Scientist: The target is alpha N-terminal protein methyltransferase 1 from Paramecium: MNFAKQSMKEINKQFWAKQTITNSSMLGGYDEINNVDIQQSELFLLKNIQQFNTLLELGAGVGRISEQLFTKYFKEIHLVEREAKFVNESKRKLSKFNCQYYQMSVEEFEPSTHYDCIWIQWISMYLTDQDFCNMLSKFKKTPIVLKENISQQDYLYDEEDASITRSDRIYQNLIKQCGFQIMDQQFQEGLPNDIYKIKFYLLKHQEL

The starting design is a 77-residue minibinder: SKLDENKKYLKERGYYLVEKDGKWYIIDKDDKDIIEFLDEDAKDLDSAFIFIFTKKGESYVAAFFDKGDIYVANLDQ

Modelled complex:
């Protein structure tokens, strides 16, 4: 018998507990992609979102994207982040902006107000297909920007952080199964050859 | 059911999700035990998320359970 049994939540918690409180940790140590990541996100946001009153960022980390992008456009930003150390840094760097902070997991969060945009970036890899659909199902009345790494194979598991990287084919099928339509989509340009491709999806619930 | 989907997925790839002697296993075509599920997880196999992937030229099977348990085995070892 040559298998391993692990706890996804414990591996993920241990991984993030060891990460430094920096933008670099949010980028997996690829600091050089920050400017492209923000620039491409800005272009996609401005192409697809019409109102800039309130944005929700799921899995905000140290607030890297909010600080460099969302504060330029949104009157109010809500940030969901599980790790207290990351929430504290977000509060420090965004203190002059109108922000609300929710120290909790994405799974625990329940929306209580209207949002013009839900931003989900680098969170879905920590969710099973069912948990992914459960997360999306909370936001049936708002456009969702989903931005994730894309694997060439349908699923790729990484033991280091207990992440599951999906193919574009899997995301296309899964989003539809969750009851959502893809209204716009785009691969991110300007990335180094030695990292995953990254793709944007603009999602809208089929009844919206 | 998801259990039937998991059985079909594995069978298409030469593996079998089976119950024997009151325990659940993933086995290969030669009846070699690949994964033995603990009883607390086996009851949830009808909602488990099972897939096969390749890393550095070797094949693996992973099984994820809603309560956060993960089973991983190297299929080439």
């Amino acid at each position: 018998m040559n298998f391993a049994k692990q706890s996804m939540k414990e591996i993920n918690k241990q991984f993030w507990a060891k990460q430094t409180i920096t933008n670099s940790s949010m980028l997996g140590g690829y600091d050089e992609i920050n400017n492209v990541d923000i620039q491409q996100s800005e272009l996609f946001l401005l192409k697809n979102i019409q109102q800039f009153n309130t944005l929700l960022e799921l899995g905000a980390g140290v607030g890297r994207i909010s600080e460099q992008l969302f504060t330029k456009y949104f009157k109010e930003i809500h940030l969901v982040e599980r790790e207290a150390k990351f929430v504290n840094e977000s509060k420090r760097k965004l203190s002059k902006f109108n922000c609300q902070y929710y120290q909790m997991s994405v799974e625990e969060f329940e929306p209580s107000t209207h949002y013009d945009c839900i931003w989900i970036q680098w969170i879905s890899m920590y969710l099973t297909d069912q948990d992914f659909c459960n997360m999306l199902s909370k936001f049936k009345k708002t456009p969702i920007v989903l931005k994730e790494n894309i694997s060439q194979q349908d699923y790729l598991y990484d033991e280091e952080d207990a992440s599951i990287t999906r193919s574009d084919r899997i995301y296309q099928n899964l989003i539809k199964q969750c009851g959502f339509q893809i209204m716009d989509q785009q691969f991110q340009e300007g990335l180094p050859n030695d990292i995953y491709k990254i793709k944007f999806y603009l999602l809208k619930h089929q009844e919206l | 059911s998801k259990l039937d989907e998991n059985k079909k997925y594995l069978k298409e790839r030469g593996y079998y999700l089976v119950e024997k002697d009151g325990k659940w296993y993933i086995i290969d075509k030669d009846d070699k035990d690949i994964i033995e599920f603990l009883d607390e997880d086996a009851k949830d196999l009808d909602s488990a998320f099972i897939f096969i992937f390749t890393k550095k030229g070797e094949s693996y099977v992973a099984a994820f359970f809603d309560k956060g348990d993960i089973y991983v085995a190297n299929l080439d070892q």

How does it sit on the target?

Colleague: The structures and binding effects here are all computed, so treat them as plausible estimates rather than measurements. The binder's sixth strand runs alongside the target's N-terminal segment, with G68, I70 and V72 making backbone hydrogen bonds to target M8, Q6 and A4. Binder E40, D41 and D69 form salt bridges with target K5. Nearby, binder F49, F51, F53 and F64 cover a largely hydrophobic patch that includes target Y155, L156, Y157 and I164.

Scientist: Binder D41, in the second helix, is one of those partners of target K5. Is the D41E variant going to bind the target worse?

Colleague: No, it is predicted to bind about equally, so D41 stays. Glutamate keeps the salt bridge, though binder E40 loses its own and binder F49 leaves target T128 and I164. Either acid appears to serve.

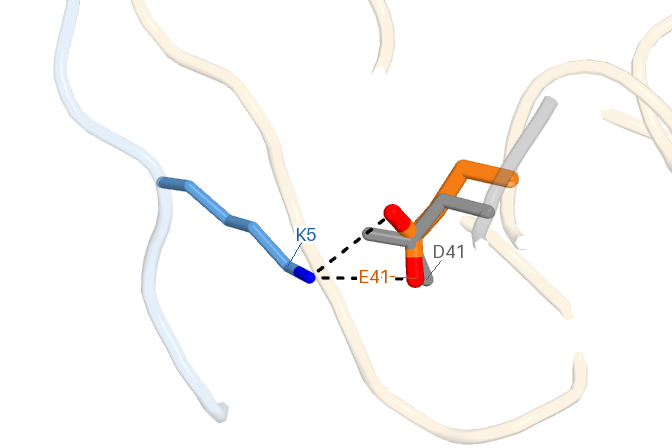
D41E beside target K5, with the old side chain gray, the new one orange and the target's residues blue. Only one of the repeated predictions is pictured each time, with dashes for its possible hydrogen bonds; a bond that most other predictions lack is treated as absent in the text.

Scientist: Binder I34, in the third strand, only grazes target M1 and F3. I only have budget for variants that improve binding. Does I34A qualify?

Colleague: It doesn't; predicted binding is flat. Alanine has no lasting target contact, binder D33 and E36 lose target M1, and E36 also loses target F3. These contacts seem to contribute little.

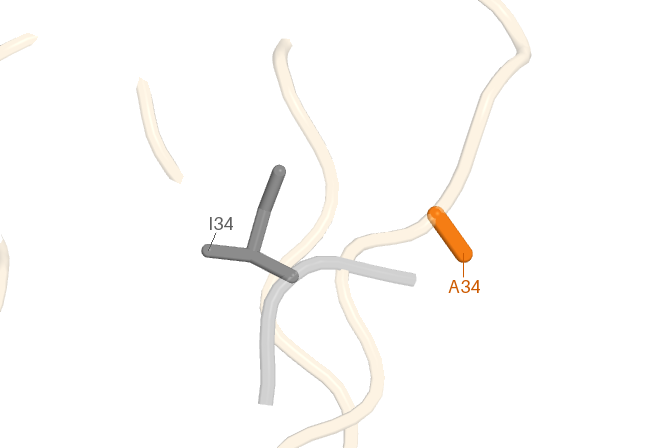
I34A, with the old binder laid onto the new pose and no target residue close enough to draw.

Scientist: Binder F53, in the fourth strand, rests against target L156 and Y157. How does F53Y change affinity?

Colleague: It probably raises it by a large margin, and this becomes the working design. Tyrosine touches the same two residues, while binder F49 loses target T128 and I164. The added hydroxyl may suit a partly exposed site, but the contacts don't explain so large a gain.

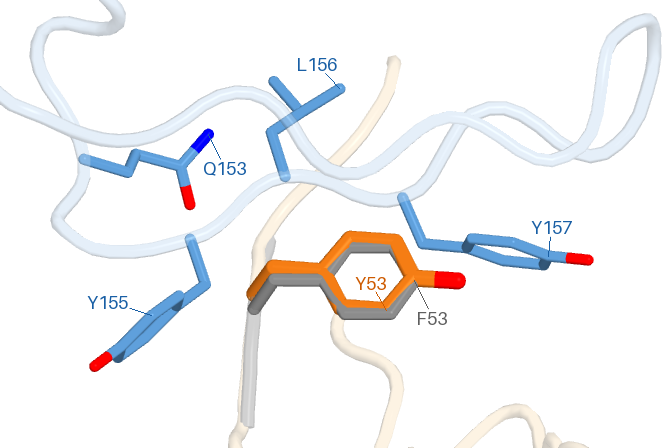
F53Y with target Q153, Y155, L156 and Y157.

Scientist: On the same strand, binder F51 lies against target Y155, Y157 and I164. If we swap in F51T, does the binder hold on any differently?

Colleague: Not really; the modelled hold is much the same, and F51 stays. Threonine keeps only Y155. Binder K55 trades a salt bridge with target D158 for a hydrogen bond to the Y157 backbone, binder F64 exchanges target M8 and T128 for Y157, and binder D66 gains a backbone hydrogen bond to T128. Those adjustments may offset the missing ring.

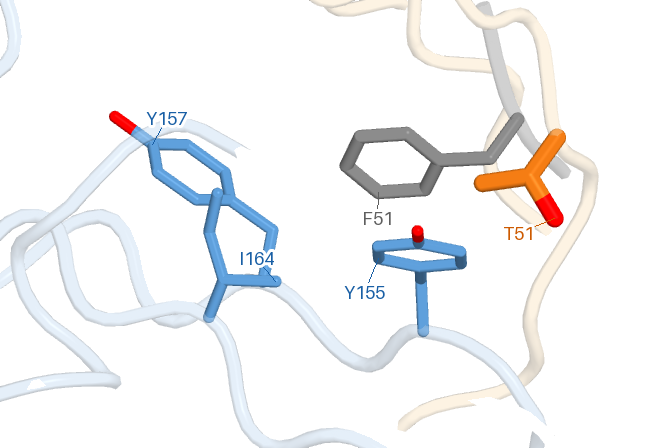
F51T with target Y155, Y157 and I164.

Scientist: Binder D33, in a loop, touches target M1. Where does D33Y stand relative to the working design?

Colleague: Level with it in predicted binding, so it isn't kept. Tyrosine finds no steady partner on the target, which again suggests that touching M1 matters little.

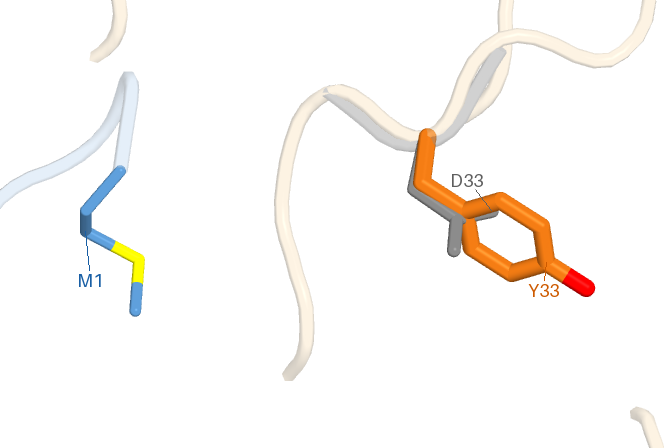
D33Y with target M1.

Scientist: Q77, at the binder's C-terminus, just brushes target N2. True or false: Q77N makes it a weaker binder.

Colleague: False; computed binding barely shifts, and Q77 remains. The shorter amide brushes N2 as well, so there is probably little to gain or lose.

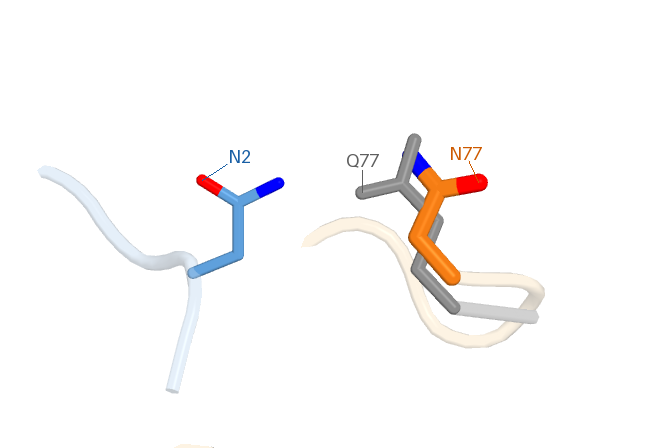
Q77N with target N2.

Scientist: Binder I52, in the fourth strand, has no persistent target contact. Is I52A going to bind worse?

Colleague: No, about equally in the prediction, and the working design stands. Alanine only skims target Q153 and Y155. Side chains alternate along a strand, so this one likely points away from the face that binder F51 and Y53 present.

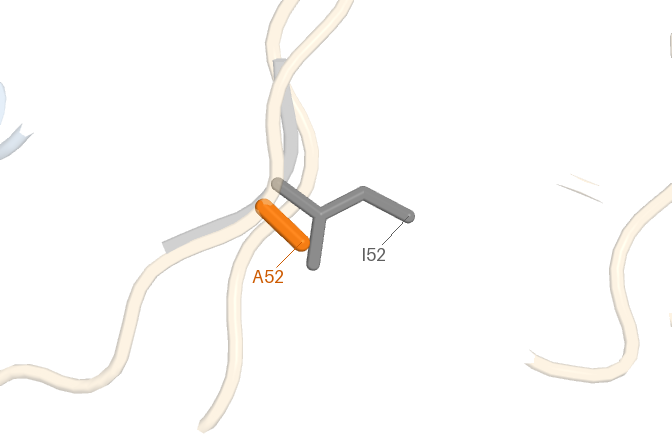
I52A, with no target residue near enough to draw.

Scientist: Back to binder F51 and its contacts with target Y155, Y157 and I164. Does F51M earn a place in my budget?

Colleague: It doesn't; predicted binding drops sharply, so F51 stays. Methionine keeps only Y155, and binder F64 trades target T128 for Y157. Threonine gives up the same ring contacts without penalty, so their loss alone can't explain this. Perhaps threonine's preference for strands, or the hydrogen bonds gained elsewhere in that design, provides compensation that methionine lacks.

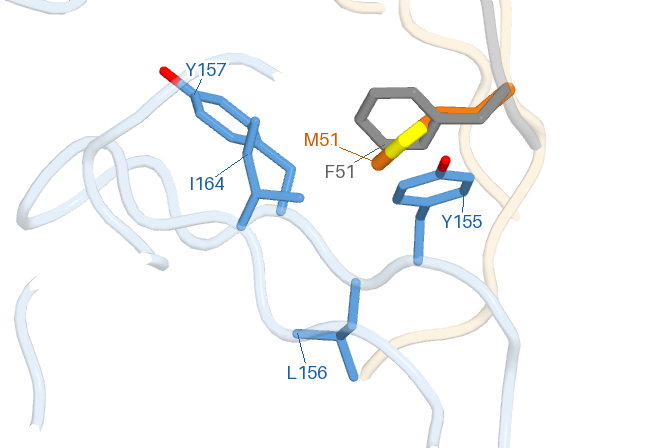
F51M with target Y155, L156, Y157 and I164.

Scientist: Binder F49, also in the fourth strand, now sits against target D129 and Y155. How does F49N change affinity?

Colleague: It probably raises it, and N49 joins Y53 in the working design. Asparagine gives up the ring's packing and hydrogen-bonds to D129. An amide is likely a better neighbour for that acidic residue than a nonpolar ring is.

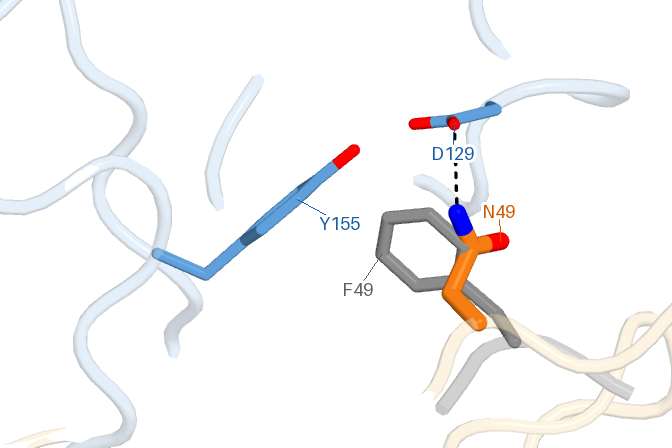
F49N with target D129 and Y155.

Scientist: Binder E40, in the second helix, forms a salt bridge with target K5. With E40D, does the binder hold on any differently?

Colleague: Not really; the expected hold is as before, and E40 is retained. The shorter acid loses steady contact with the target. Binder D41 and D69 still pair with K5, which may make this bridge dispensable.

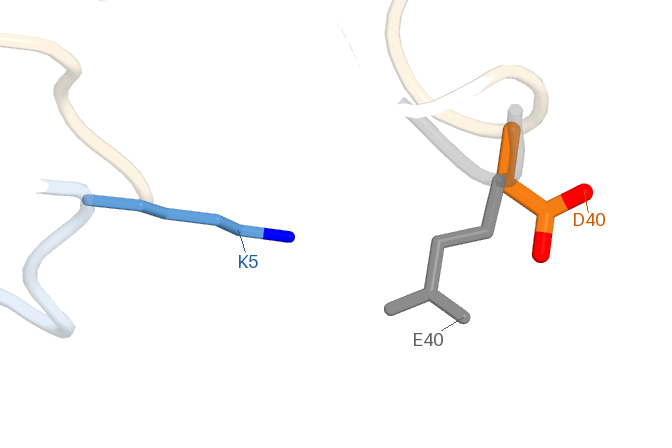
E40D with target K5.

Scientist: Binder F64, in the fifth strand, nestles against target M8, T128 and I164. Where does F64M stand relative to the working design?

Colleague: Ahead of it in predicted binding, so the substitution is carried forward. Methionine touches the same residues. Its flexible chain may fit among them more comfortably than a rigid ring, though the contacts alone don't show why it wins.

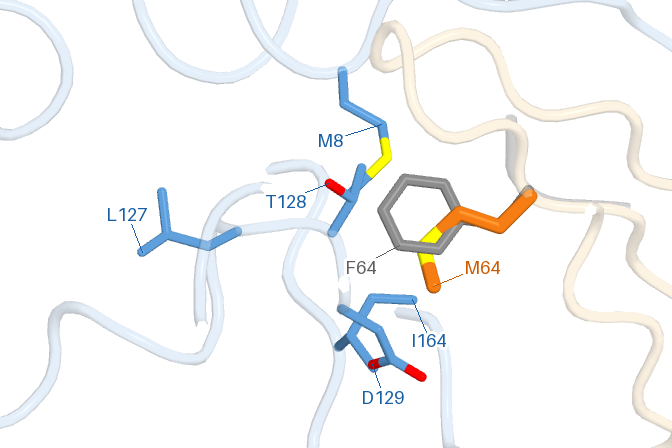
F64M with target M8, L127, T128, D129 and I164.

Scientist: Binder Y71, in the sixth strand, leans on target F3 and K5. True or false: Y71P weakens binding.

Colleague: True, it is predicted to be weaker, and Y71 stays. Proline merely grazes target A4, while binder E36 loses target M1 and binder D41 loses its bridge to K5. Besides removing the aromatic ring, proline restricts the backbone and lacks an amide hydrogen, which probably unsettles the strand that pairs with the target.

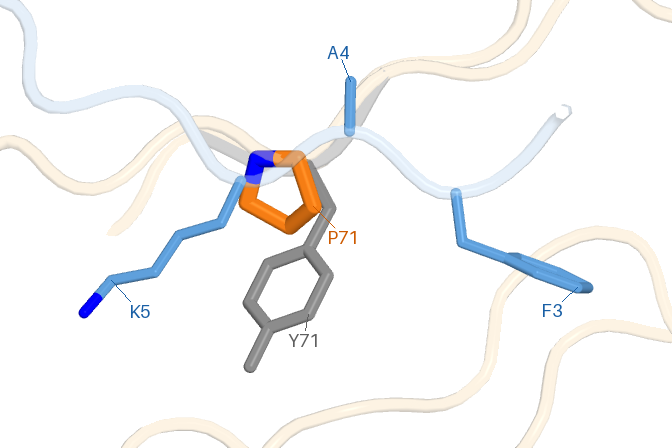
Y71P with target F3, A4 and K5.

Scientist: Further along that strand, binder A73 contacts target F3. Is A73G going to bind worse?

Colleague: No, it is expected to bind about equally, so A73 remains. Glycine only brushes target N2 and F3, but binder N74 gains a backbone hydrogen bond with N2, which may make up for the lost methyl group.

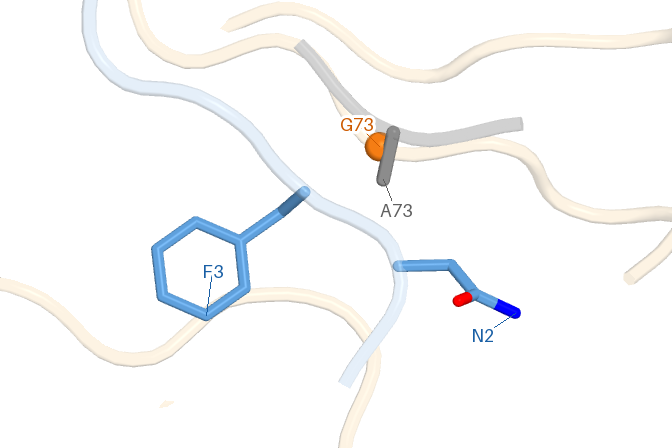
A73G with target N2 and F3.

Scientist: Binder D41 still pairs with target K5. On the present working design, does D41E qualify as an improvement?

Colleague: It doesn't; computed binding is flat here too. Glutamate again keeps the bridge while binder E40 loses its own, suggesting that the neighbouring acids compete for one lysine.

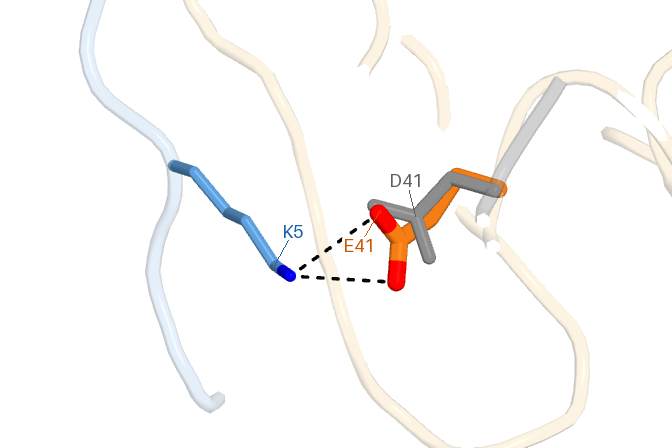
D41E with target K5.

Scientist: Binder I70, in the sixth strand, pairs its backbone with target Q6 and sits against Q6, M8 and Y157. How does I70Y change affinity?

Colleague: It probably lowers it a great deal, so I70 stays. Tyrosine keeps those contacts, adds hydrogen bonds to Q6 and Y157, and also reaches target S7 and I11. More contacts need not mean a better fit: the ring may crowd the site and bring a polar group where a nonpolar one is preferred.

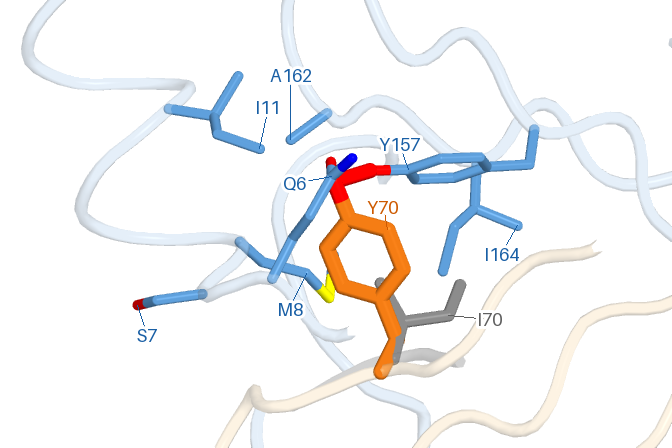
I70Y with target Q6, S7, M8, I11, Y157, A162 and I164.

Scientist: If we put I70S in that same spot among target Q6, M8 and Y157, does the binder hold on any differently?

Colleague: Yes, it is predicted to hold less well, and it isn't kept. Serine retains the backbone bond and the M8 contact, but replaces packing against Q6 and Y157 with hydrogen bonds. Binder M64 and D66 lose target T128, while M64 gains Y157 and binder V72 gains target E159. Both substitutions suggest that hydrogen bonds can't replace isoleucine's nonpolar fit.

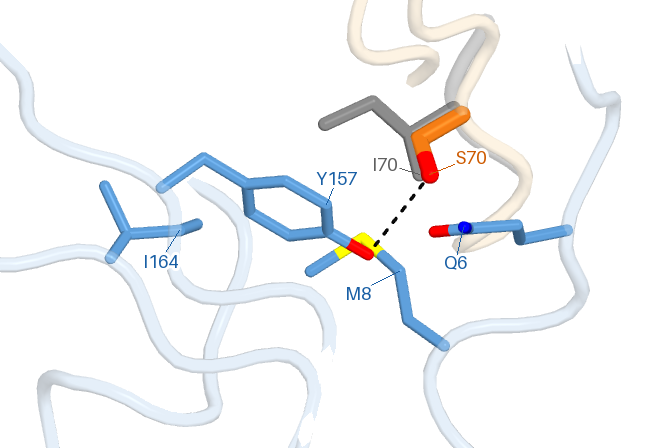
I70S with target Q6, M8, Y157 and I164.

Scientist: Binder D66, in a loop, makes a backbone hydrogen bond to target T128 and touches target Q130. Where does D66N stand?

Colleague: Level with the working design in the prediction, so D66 remains. Asparagine keeps Q130 but loses the hydrogen bond. Neither that bond nor the negative charge seems essential.

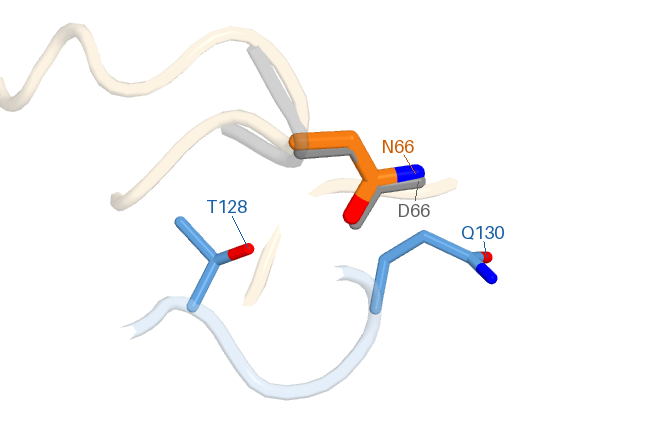
D66N with target T128 and Q130.

Scientist: Binder V72, in the sixth strand, pairs its backbone with target A4 and touches target Y157. True or false: V72I weakens binding.

Colleague: False; modelled binding barely shifts, and V72 stays. Isoleucine keeps both interactions and also reaches target E159. Extra nonpolar contact with a charged loop residue probably offers little.

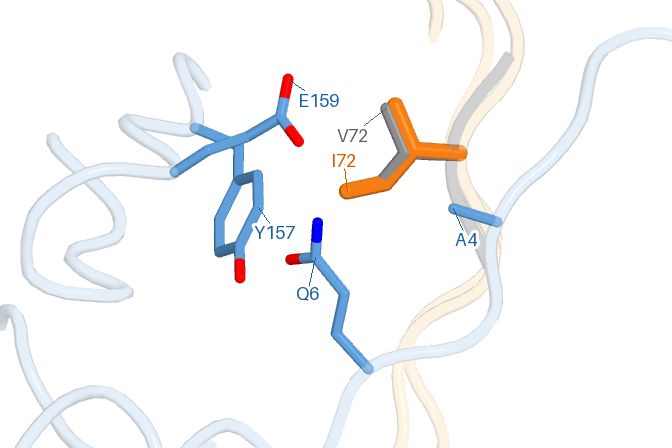
V72I with target A4, Q6, Y157 and E159.

Scientist: Which design comes out best overall?

Colleague: The one carrying F53Y, F49N and F64M, which is predicted to bind far better than the start: SKLDENKKYLKERGYYLVEKDGKWYIIDKDDKDIIEFLDEDAKDLDSANIFIYTKKGESYVAAMFDKGDIYVANLDQ

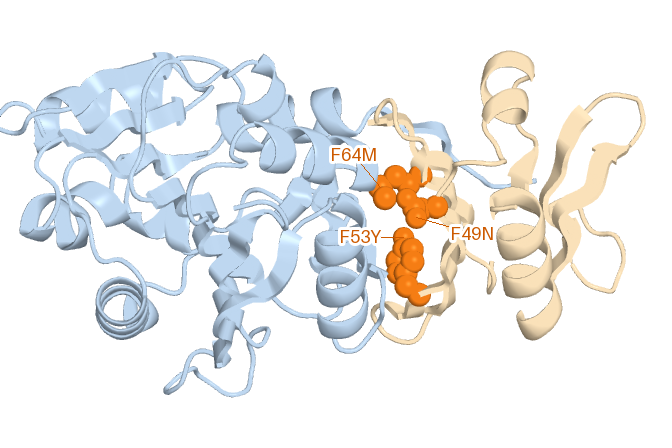
The whole final complex, with the target pale blue, the binder pale orange and the side chains changed by F49N, F53Y and F64M as orange spheres.

Scientist: So what does this target want from a binder?

Colleague: The predictions favor a regular strand paired with the target's N-terminal segment. On that binder strand, they favor isoleucine at 70 against target Q6, M8 and Y157, and tyrosine at 71 over target F3 and K5. On the neighbouring strands, they favor tyrosine at 53 against target L156 and Y157, flexible nonpolar methionine at 64 among target M8, T128 and I164, and a hydrogen-bonding amide at 49 beside target D129. Binder position 51 accepts phenylalanine or threonine.

The substitutions to avoid are methionine at 51, proline at 71, and either bulky tyrosine or small polar serine at 70. Acidic binder residues surround target K5, though the bridge from E40 appears expendable, and the changes tried at peripheral binder positions such as 33, 34 and 77 leave predicted binding about where it is.